# Antibody Fv variants against dihydroorotate dehydrogenase

Target, dihydroorotate dehydrogenase from Gammaproteobacteria: MELSVTTTMQIILCNCPDEQIAEQIARQLLSMQQAACINILPGVRSIYRWQGQIETSVEVAMLIKAPVAQFDAISQTICRLHPYTVPEIIAVPVTQGFLPYLHWVNEECLPNE

Starting binder, with heavy (HC) and light (LC) chains each numbered sequentially: VH: QVQLQESGPGLVKPSETLSLTCTVSGFDIKYSRVHWVRQAPGKGLEWLGVINVAGFNEYNTPFTSRLTISVDTSKNQFSLKLSSVTAADTAVYYCARAEENPLAHWGQGTLVTVSS VL: EIVLTQSPDFQSVTPKEKVTITCRASQSVWNNLHWYQQKPDQSPKLLIKHASELVSGIPSRFSGSGSGTDFTLTINSLEAEDAATYYCQQHFYNPDTFGQGTKLEIK

Predicted starting complex, target first:
């Protein structure tokens, strides 16, 4: 089987206010086969400007490993469950990867109809 | 300060399209999650659907072929259209704004009767 | 779709009584379970969010507990104004679903 770089992986970054929200989103993404793996990183200090003020908060980051084609579906799932009005949903393309891992990510996100 | 108010016809004939508007104030309509929920007389609450930020719409399964939810930011309005109505669609219709996930702010509701 | 089963459907209650209403989900909804009060001819009003978080402005006699599939709404000392229908709602799975409602009436 030939693996194509253009059909492979992205990492979607999304911050959550706490681990419980991150876990809910992660489990839903997996159950819907939209992503293959989610890393949940606690203890993220976020510093940002909001309504003219610089604010600090403690958040939990998600690194979502998924096929590039799943971005819109993942965005919809995050928007359903995320408590923020405009959640952070941004993607970084994976330009290289260990091919068996990239294959696994794509296989896990194939629909089981 | 958050206000939602449903409006539309009180009576709709069978097979026609039910059209409702939800006029809102006190929040930024472009960055809001607004749900539609209905309640048949003497019955419980039934979720119809939601429009999320960036226009992601979700509809309850029985309604996916008949229901359209939309937003008009220039008028501060959310809209609901339900086609091919029957007597079973007689209900009080609510729009509600989610705050985080739960439905924190509700309109007063508007009764729509489907009758010849 | 997730079925939420409330118990009881109806209860006639006396003021000052402790009242317990349950909501059971057909699958785990984590803490994405919310409680609403609806008085006759009024819109629903949010009471408890995320299973146990009391909404600002709601009297402290109301409390919620539970997670996963089993949830409870408690009114510790019922007042006459609490006569209403109570609904649970889950938002974890699409579509959102409500319980069938629990109606409380004053004896």
């Amino acid at each position: 089987m030939e693996l194509s770089v253009t059909t492979t992986m992205q990492i979607i970054l999304c911050n959550c206010p706490d681990e419980q929200i991150a876990e809910q989103i992660a489990r839903q993404l997996l159950s819907m086969q939209q992503a293959a793996c989610i890393n949940i990183l606690p203890g993220v200090r976020s510093i940002y400007r909001w309504q003219g003020q610089i604010e600090t908060s403690v958040e939990v980051a998600m690194l979502i490993k998924a096929p590039v084609a799943q971005f819109d579906a993942i965005s919809q799932t995050i928007c359903r469950l995320h408590p923020y009005t405009v959640p952070e949903i941004i993607a970084v393309p994976v330009t290289q990867g260990f091919l068996p891992y990239l294959h696994w990510v794509n296989e896990e996100c194939l629909p089981n109809e | 300060q958050v206000q939602l108010q449903e409006s539309g016809p009180g009576l709709v004939k069978p097979s026609e399209t039910l059209s409702l508007t939800c006029t809102v104030s006190g929040f930024d309509i472009k960055y809001s999650r607004v749900h539609w929920v209905r309640q048949a007389p003497g019955k419980g609450l039934e979720w119809l659907g939601v429009i999320n930020v960036a226009g992601f719409n979700e509809y309850n399964t029985p309604f996916t072929s008949r229901l359209t939810i939309s937003v008009d930011t220039s008028k501060n309005q959310f809209s609901l259209k339900l086609s091919s109505v029957t007597a079973a669609d007689t209900a009080v219709y609510y729009c509600a704004r989610a705050e985080e996930n739960p439905l924190a702010h509700w309109g007063q509701g508007t009764l729509v009767t489907v009758s010849s | 779709e997730i079925v939420l089963t409330q118990s009881p459907d109806f209860q006639s209650v006396t003021p000052k009584e402790k009242v317990t209403i349950t909501c059971r989900a057909s699958q785990s909804v984590w803490n994405n379970l919310h409680w609403y009060q609806q008085k006759p001819d009024q819109s629903p009003k949010l009471l408890i969010k995320h299973a146990s978080e009391l909404v600002s402005g709601i009297p402290s006699r109301f409390s919620g507990s539970g997670s996963g599939t089993d949830f409870t709404l408690t009114i510790n000392s019922l007042e006459a104004e609490d006569a209403a229908t109570y609904y649970c709602q889950q938002h974890f799975y699409n579509p959102d679903t409500f319980g069938q409602g629990t109606k409380l009436e004053i004896k």

All structures and binding effects described here come from computation, not measurement.

## The target's Cys79–Thr85 stretch

Round 1 tests glutamate in place of both HC Asn101 and LC His91. Predicted verdict: a large loss. In the starting design, these residues hydrogen-bond to the backbone of target Leu81 and Arg80, respectively. The variant cannot be placed reliably, perhaps because glutamate's side chain cannot donate hydrogen bonds.

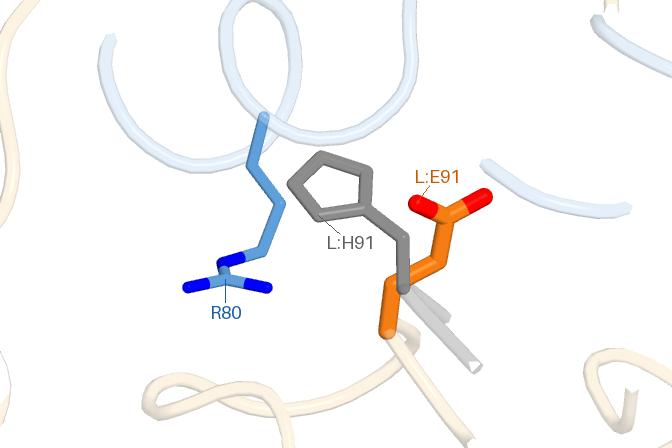
Glutamate (orange) in place of LC His91 (gray), beside target Arg80 (blue). Dashes in these pictures mark polar contacts in a single prediction; some don't hold up in repeat predictions, and the text doesn't count them.

The round 2 variant, with methionine in place of HC Arg33 and asparagine in place of LC Pro95, is predicted to bind far less strongly. HC Arg33 hydrogen-bonds to the backbone of target Cys79, His82 and Tyr84, which methionine's side chain cannot reproduce. The proline only grazes target Arg80 but may shape its own loop. No dependable binding geometry emerges.

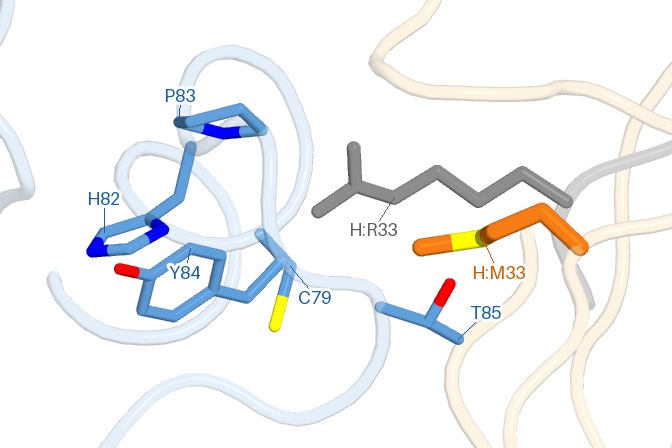
Methionine in place of HC Arg33, near target Cys79, His82 and Tyr84.

With leucine in place of HC Arg33 and tyrosine in place of HC Glu58, round 3 is expected to fall far below the start, which remains the working design. The variant's position is uncertain, but its new side chains can supply neither arginine's backbone bonds nor glutamate's salt bridge to target Arg80.

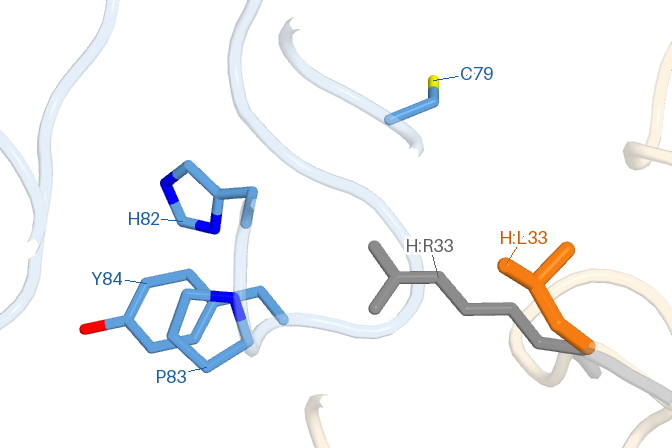
Leucine in place of HC Arg33, overlaid on the earlier pose near target Cys79, His82 and Tyr84.

Round 4 tries asparagine in place of HC Val53. Predicted verdict: neutral. Valine hardly reaches target Thr85, whereas asparagine rests against it and hydrogen-bonds to its backbone. The cost of stripping water from the amide may cancel that benefit, and valine stays.

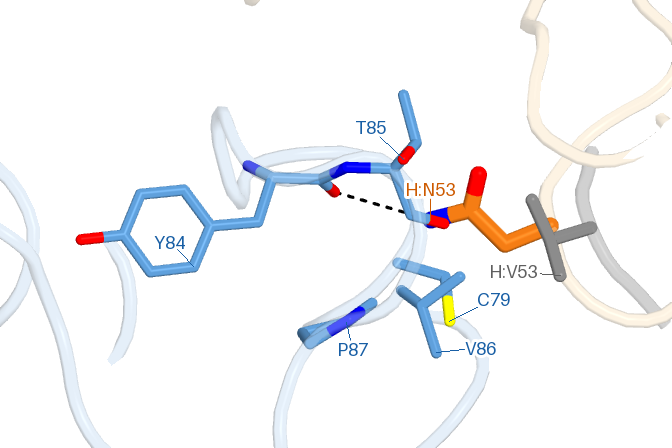
Asparagine in place of HC Val53, near target Thr85.

## LC CDR3 and the target's helices

The round 5 variant, with histidine in place of LC Phe92, is predicted to bind more strongly and becomes the working design. Histidine keeps the contact with target Leu81 but gives up packing against Gln24 and a backbone bond to Gln28. Elsewhere, the HC Asn57 backbone gains a bond to target Gln76. These contacts do not clearly explain the improvement.

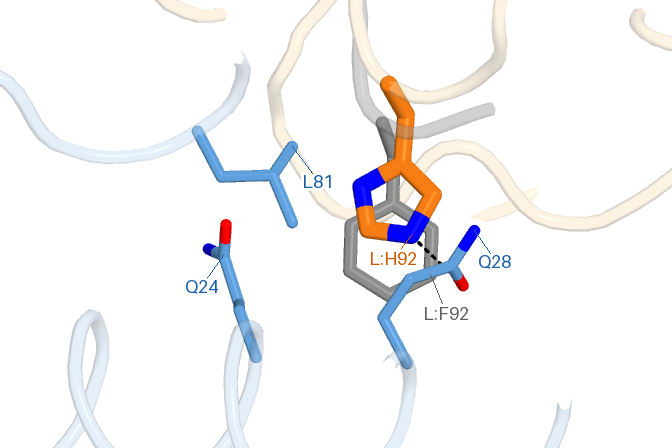
Histidine in place of LC Phe92, near target Gln24, Gln28 and Leu81.

With leucine in place of HC Asn52 and tyrosine in place of LC His92, round 6 is predicted to outbind the working design, and both changes are kept. Asparagine only brushes target Cys79, while leucine lies against Cys79 and Arg80. Tyrosine retains target Leu81 and adds packing and hydrogen bonds at Gln24 and Gln28. Fuller coverage of the helices plausibly outweighs bonds lost elsewhere to target Gln24, Gln76 and Arg80, though neither change is tested alone.

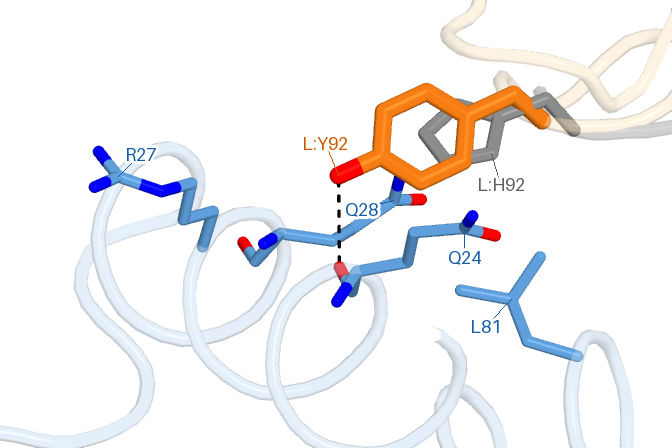
Tyrosine in place of LC His92, near target Gln24, Gln28 and Leu81.

Round 7 tests aspartate in place of LC His91. Predicted verdict: a large loss. Histidine sits against target Arg80 and hydrogen-bonds with it, whereas aspartate scarcely reaches it, and HC Glu100 also leaves target Pro83. A complementary charge apparently cannot replace the ring's fit.

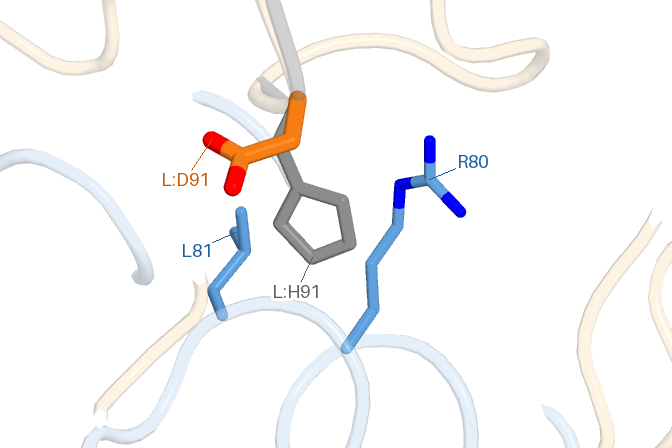
Aspartate in place of LC His91, near target Arg80 and Leu81.

The round 8 variant, with glutamine in place of HC Phe56 and tyrosine in place of LC His91, is computed to bind much less strongly. Phenylalanine covers target Ser75, Gln76 and Cys79, but glutamine meets only Gln76. Tyrosine shifts its packing from target Arg80 to Leu81 and loses the bond to the Arg80 backbone. Either change could be responsible.

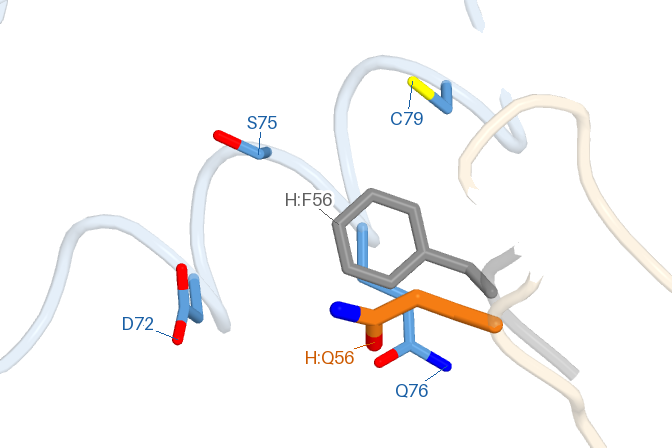
Glutamine in place of HC Phe56, near target Ser75, Gln76 and Cys79.

With glutamate in place of HC Asn101 and arginine in place of LC Tyr92, round 9 is expected to trail the working design by far. Glutamate loses the bond to the target Leu81 backbone and finds no lasting partner. Arginine still bonds to target Gln24 and Gln28 but no longer lies against Gln24 or Leu81, suggesting that contact around Leu81 matters.

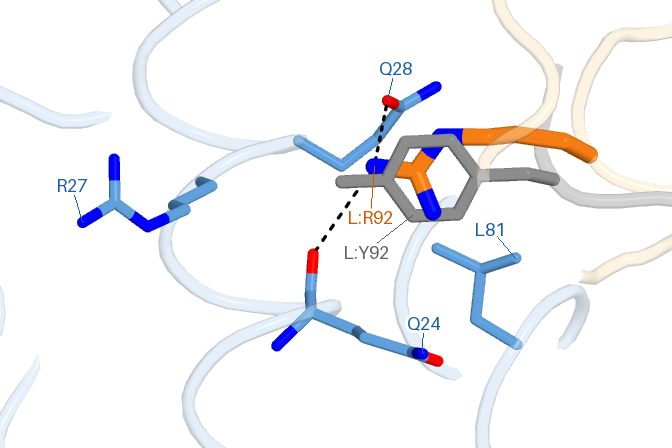
Arginine in place of LC Tyr92, near target Gln24, Gln28 and Leu81.

Round 10 tries tryptophan in place of LC Tyr92. Predicted verdict: a large loss. The indole reaches target Arg27 but gives up Leu81 and tyrosine's bonds to the Gln24 and Gln28 backbone. HC contacts also move, from target Pro83 and Val86 to Tyr84 and Thr85, so the bulkier ring may displace the binder.

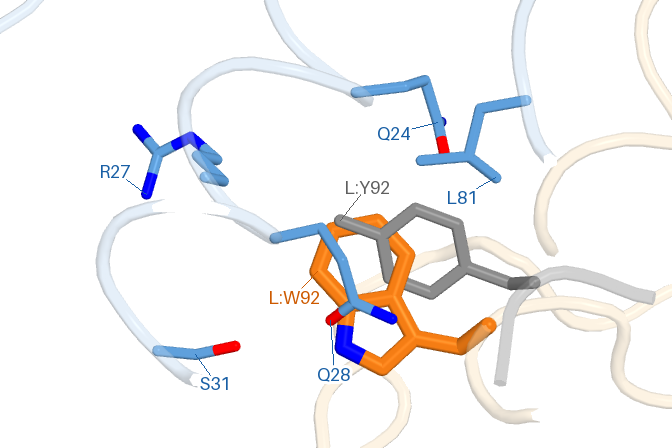
Tryptophan in place of LC Tyr92, near target Gln24, Arg27 and Gln28.

The round 11 variant, with lysine in place of HC Phe56 and glutamine in place of LC His91, is expected to bind less strongly. Both rings give way to flexible chains that only skim the target, lysine at Gln76 and glutamine at Arg80 and Leu81. The salt bridge from LC Asp96 to target Arg80 also disappears.

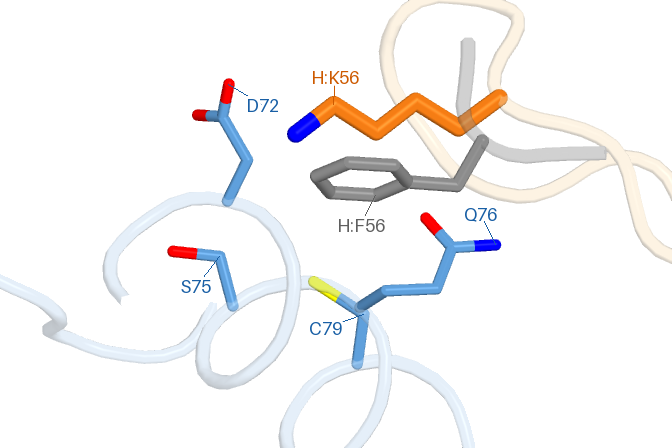
Lysine in place of HC Phe56, near target Ser75, Gln76 and Cys79.

## Target Arg80 and the surrounding rim

With arginine in place of HC Glu100 and tyrosine in place of LC Asn32, round 12 is predicted to underperform the working design. Arginine preserves the contact with target Pro83. Tyrosine packs and bonds at target Gln24 and Leu81, where asparagine makes little contact, but HC Asn101 loses its own bond to Leu81. Competition for that backbone, or the charge reversal, may outweigh the additions.

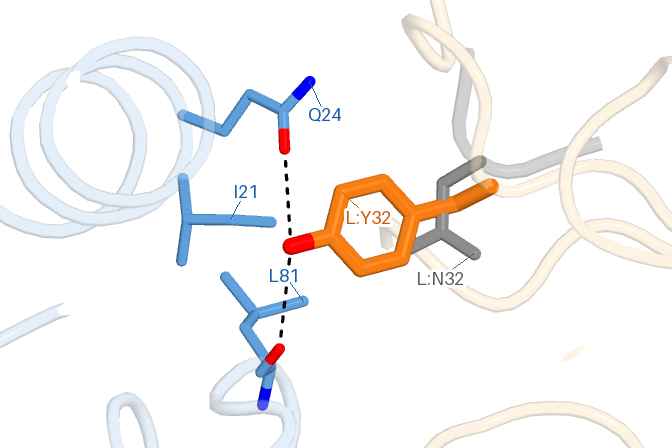
Tyrosine in place of LC Asn32, near target Gln24 and Leu81.

Round 13 tests aspartate in place of HC Glu58. Predicted verdict: a loss. The hydrogen bond to target Gln76 and the salt bridge to Arg80 survive, but packing against Arg80 does not. Glutamate's extra methylene therefore seems to contribute something that charge alone cannot.

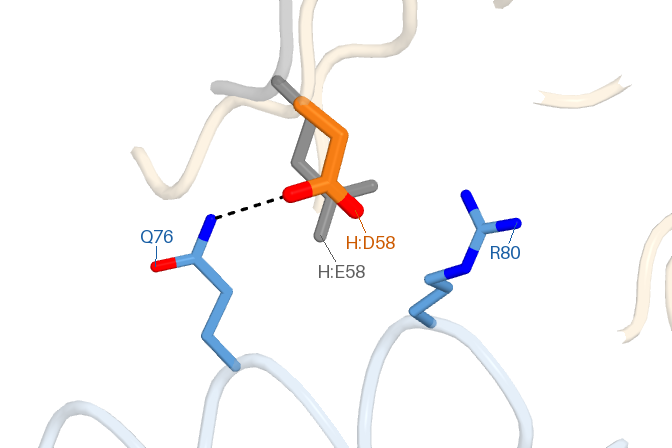
Aspartate in place of HC Glu58, near target Gln76 and Arg80.

The round 14 variant, with tyrosine in place of HC Phe56 and phenylalanine in place of LC Asn94, is predicted to bind less strongly. The first position still covers target Ser75, Gln76 and Cys79, and the second still meets Arg80. A bond to target Gln24 passes from LC Asn31 to LC Asn32. The contacts leave this decline unexplained.

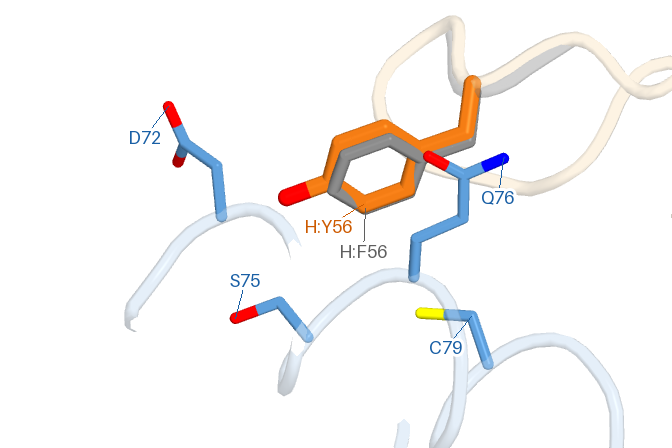
Tyrosine in place of HC Phe56, near target Ser75, Gln76 and Cys79.

With isoleucine in place of HC Glu58 and alanine in place of LC Asp96, round 15 is expected to fall far short of the working design. Both original acids form salt bridges with target Arg80. Nonpolar replacements cannot balance its charge, which may be why no reliable complex emerges.

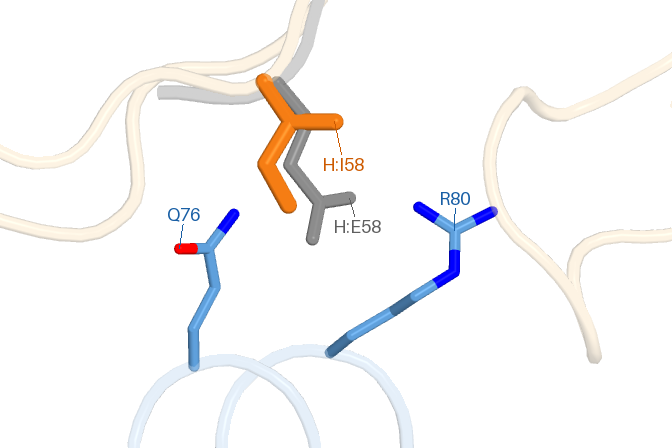
Isoleucine in place of HC Glu58, overlaid on the earlier pose near target Gln76 and Arg80.

Round 16 pairs glutamine in place of HC Glu58 with histidine in place of LC Tyr92. Predicted verdict: a large loss. Glutamine hydrogen-bonds to target Arg80 but lacks the salt bridge, the packing and the Gln76 bond. Histidine bonds to target Gln28 without tyrosine's broad contact. Both changes plausibly contribute.

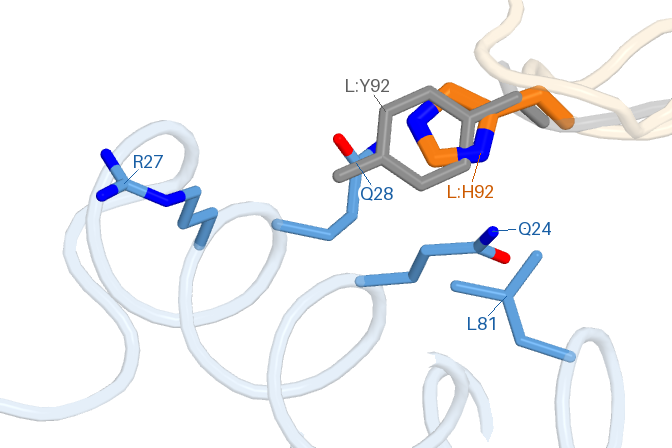
Histidine in place of LC Tyr92, near target Gln24, Gln28 and Leu81.

The round 17 variant, with phenylalanine in place of LC Tyr92 and serine in place of LC Asn94, is expected to bind far less strongly. Phenylalanine keeps the ring contacts but loses the bonds to the backbone of target Gln24 and Gln28. Serine still meets target Arg80, while HC Leu52 leaves target Cys79. The missing tyrosine hydroxyl is a possible cause, although serine may share responsibility.

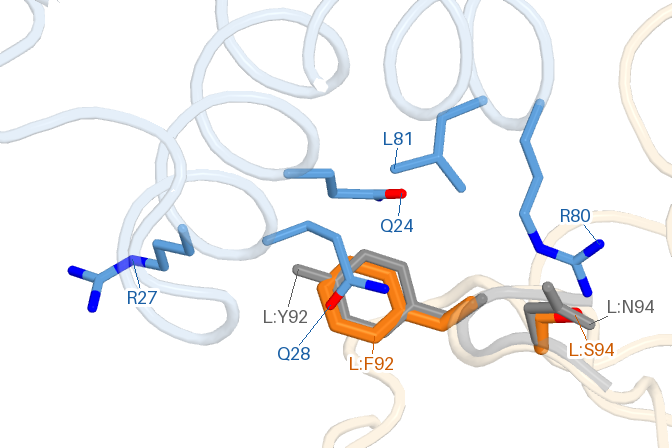
Phenylalanine in place of LC Tyr92 and serine in place of LC Asn94, near target Gln24, Gln28 and Arg80.

With threonine in place of HC Tyr31 and lysine in place of HC Asn57, round 18 is predicted to outbind the working design, and both changes are kept. Tyrosine rests on target Val86, while the smaller threonine meets Thr85 too. Lysine, like asparagine, only grazes target Gln76. HC Arg33 trades its bond to the target His82 backbone for one at Thr85, and HC Asn101 settles against target Leu81. A closer fit to the target loop may help, but the two changes cannot be separated.

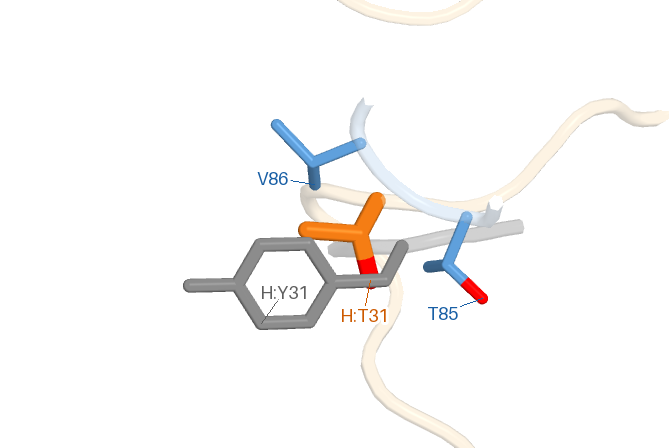
Threonine in place of HC Tyr31, near target Thr85 and Val86.

## The whole interface

The round 18 design ranks highest, with predicted binding far better than the start: VH: QVQLQESGPGLVKPSETLSLTCTVSGFDIKTSRVHWVRQAPGKGLEWLGVILVAGFKEYNTPFTSRLTISVDTSKNQFSLKLSSVTAADTAVYYCARAEENPLAHWGQGTLVTVSS VL: EIVLTQSPDFQSVTPKEKVTITCRASQSVWNNLHWYQQKPDQSPKLLIKHASELVSGIPSRFSGSGSGTDFTLTINSLEAEDAATYYCQQHYYNPDTFGQGTKLEIK

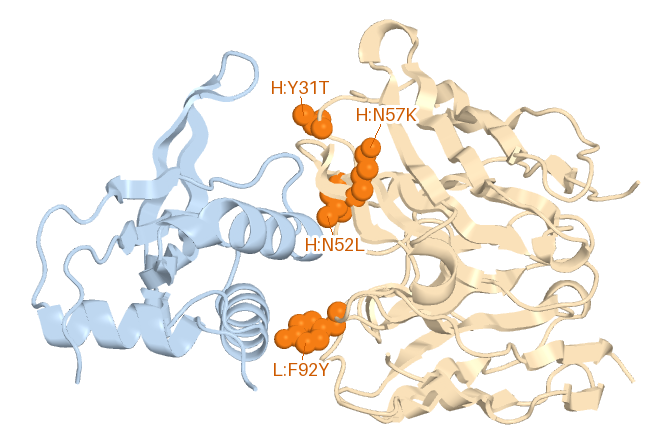
The final complex, with the target pale blue, the binder pale orange and side chains that differ from the start as orange spheres.

The predictions favor a binder that surrounds target Arg80, with acids at HC Glu58 and LC Asp96, histidine at LC 91, and packing from HC Leu52 and LC Asn94. On the helices, they favor phenylalanine at HC 56 and tyrosine at LC 92, which combines ring packing with bonds to the target backbone. Along the target's Cys79–Val86 stretch, they favor hydrogen-bond donors at HC Arg33 and HC Asn101, plus compact HC Thr31, tested only alongside HC Lys57.

They disfavor a shorter acid at HC 58, an acid at LC 91 and tryptophan at LC 92. Paired changes also argue against removing HC Arg33, the HC Phe56 ring or the charges around target Arg80, and against glutamate at HC 101.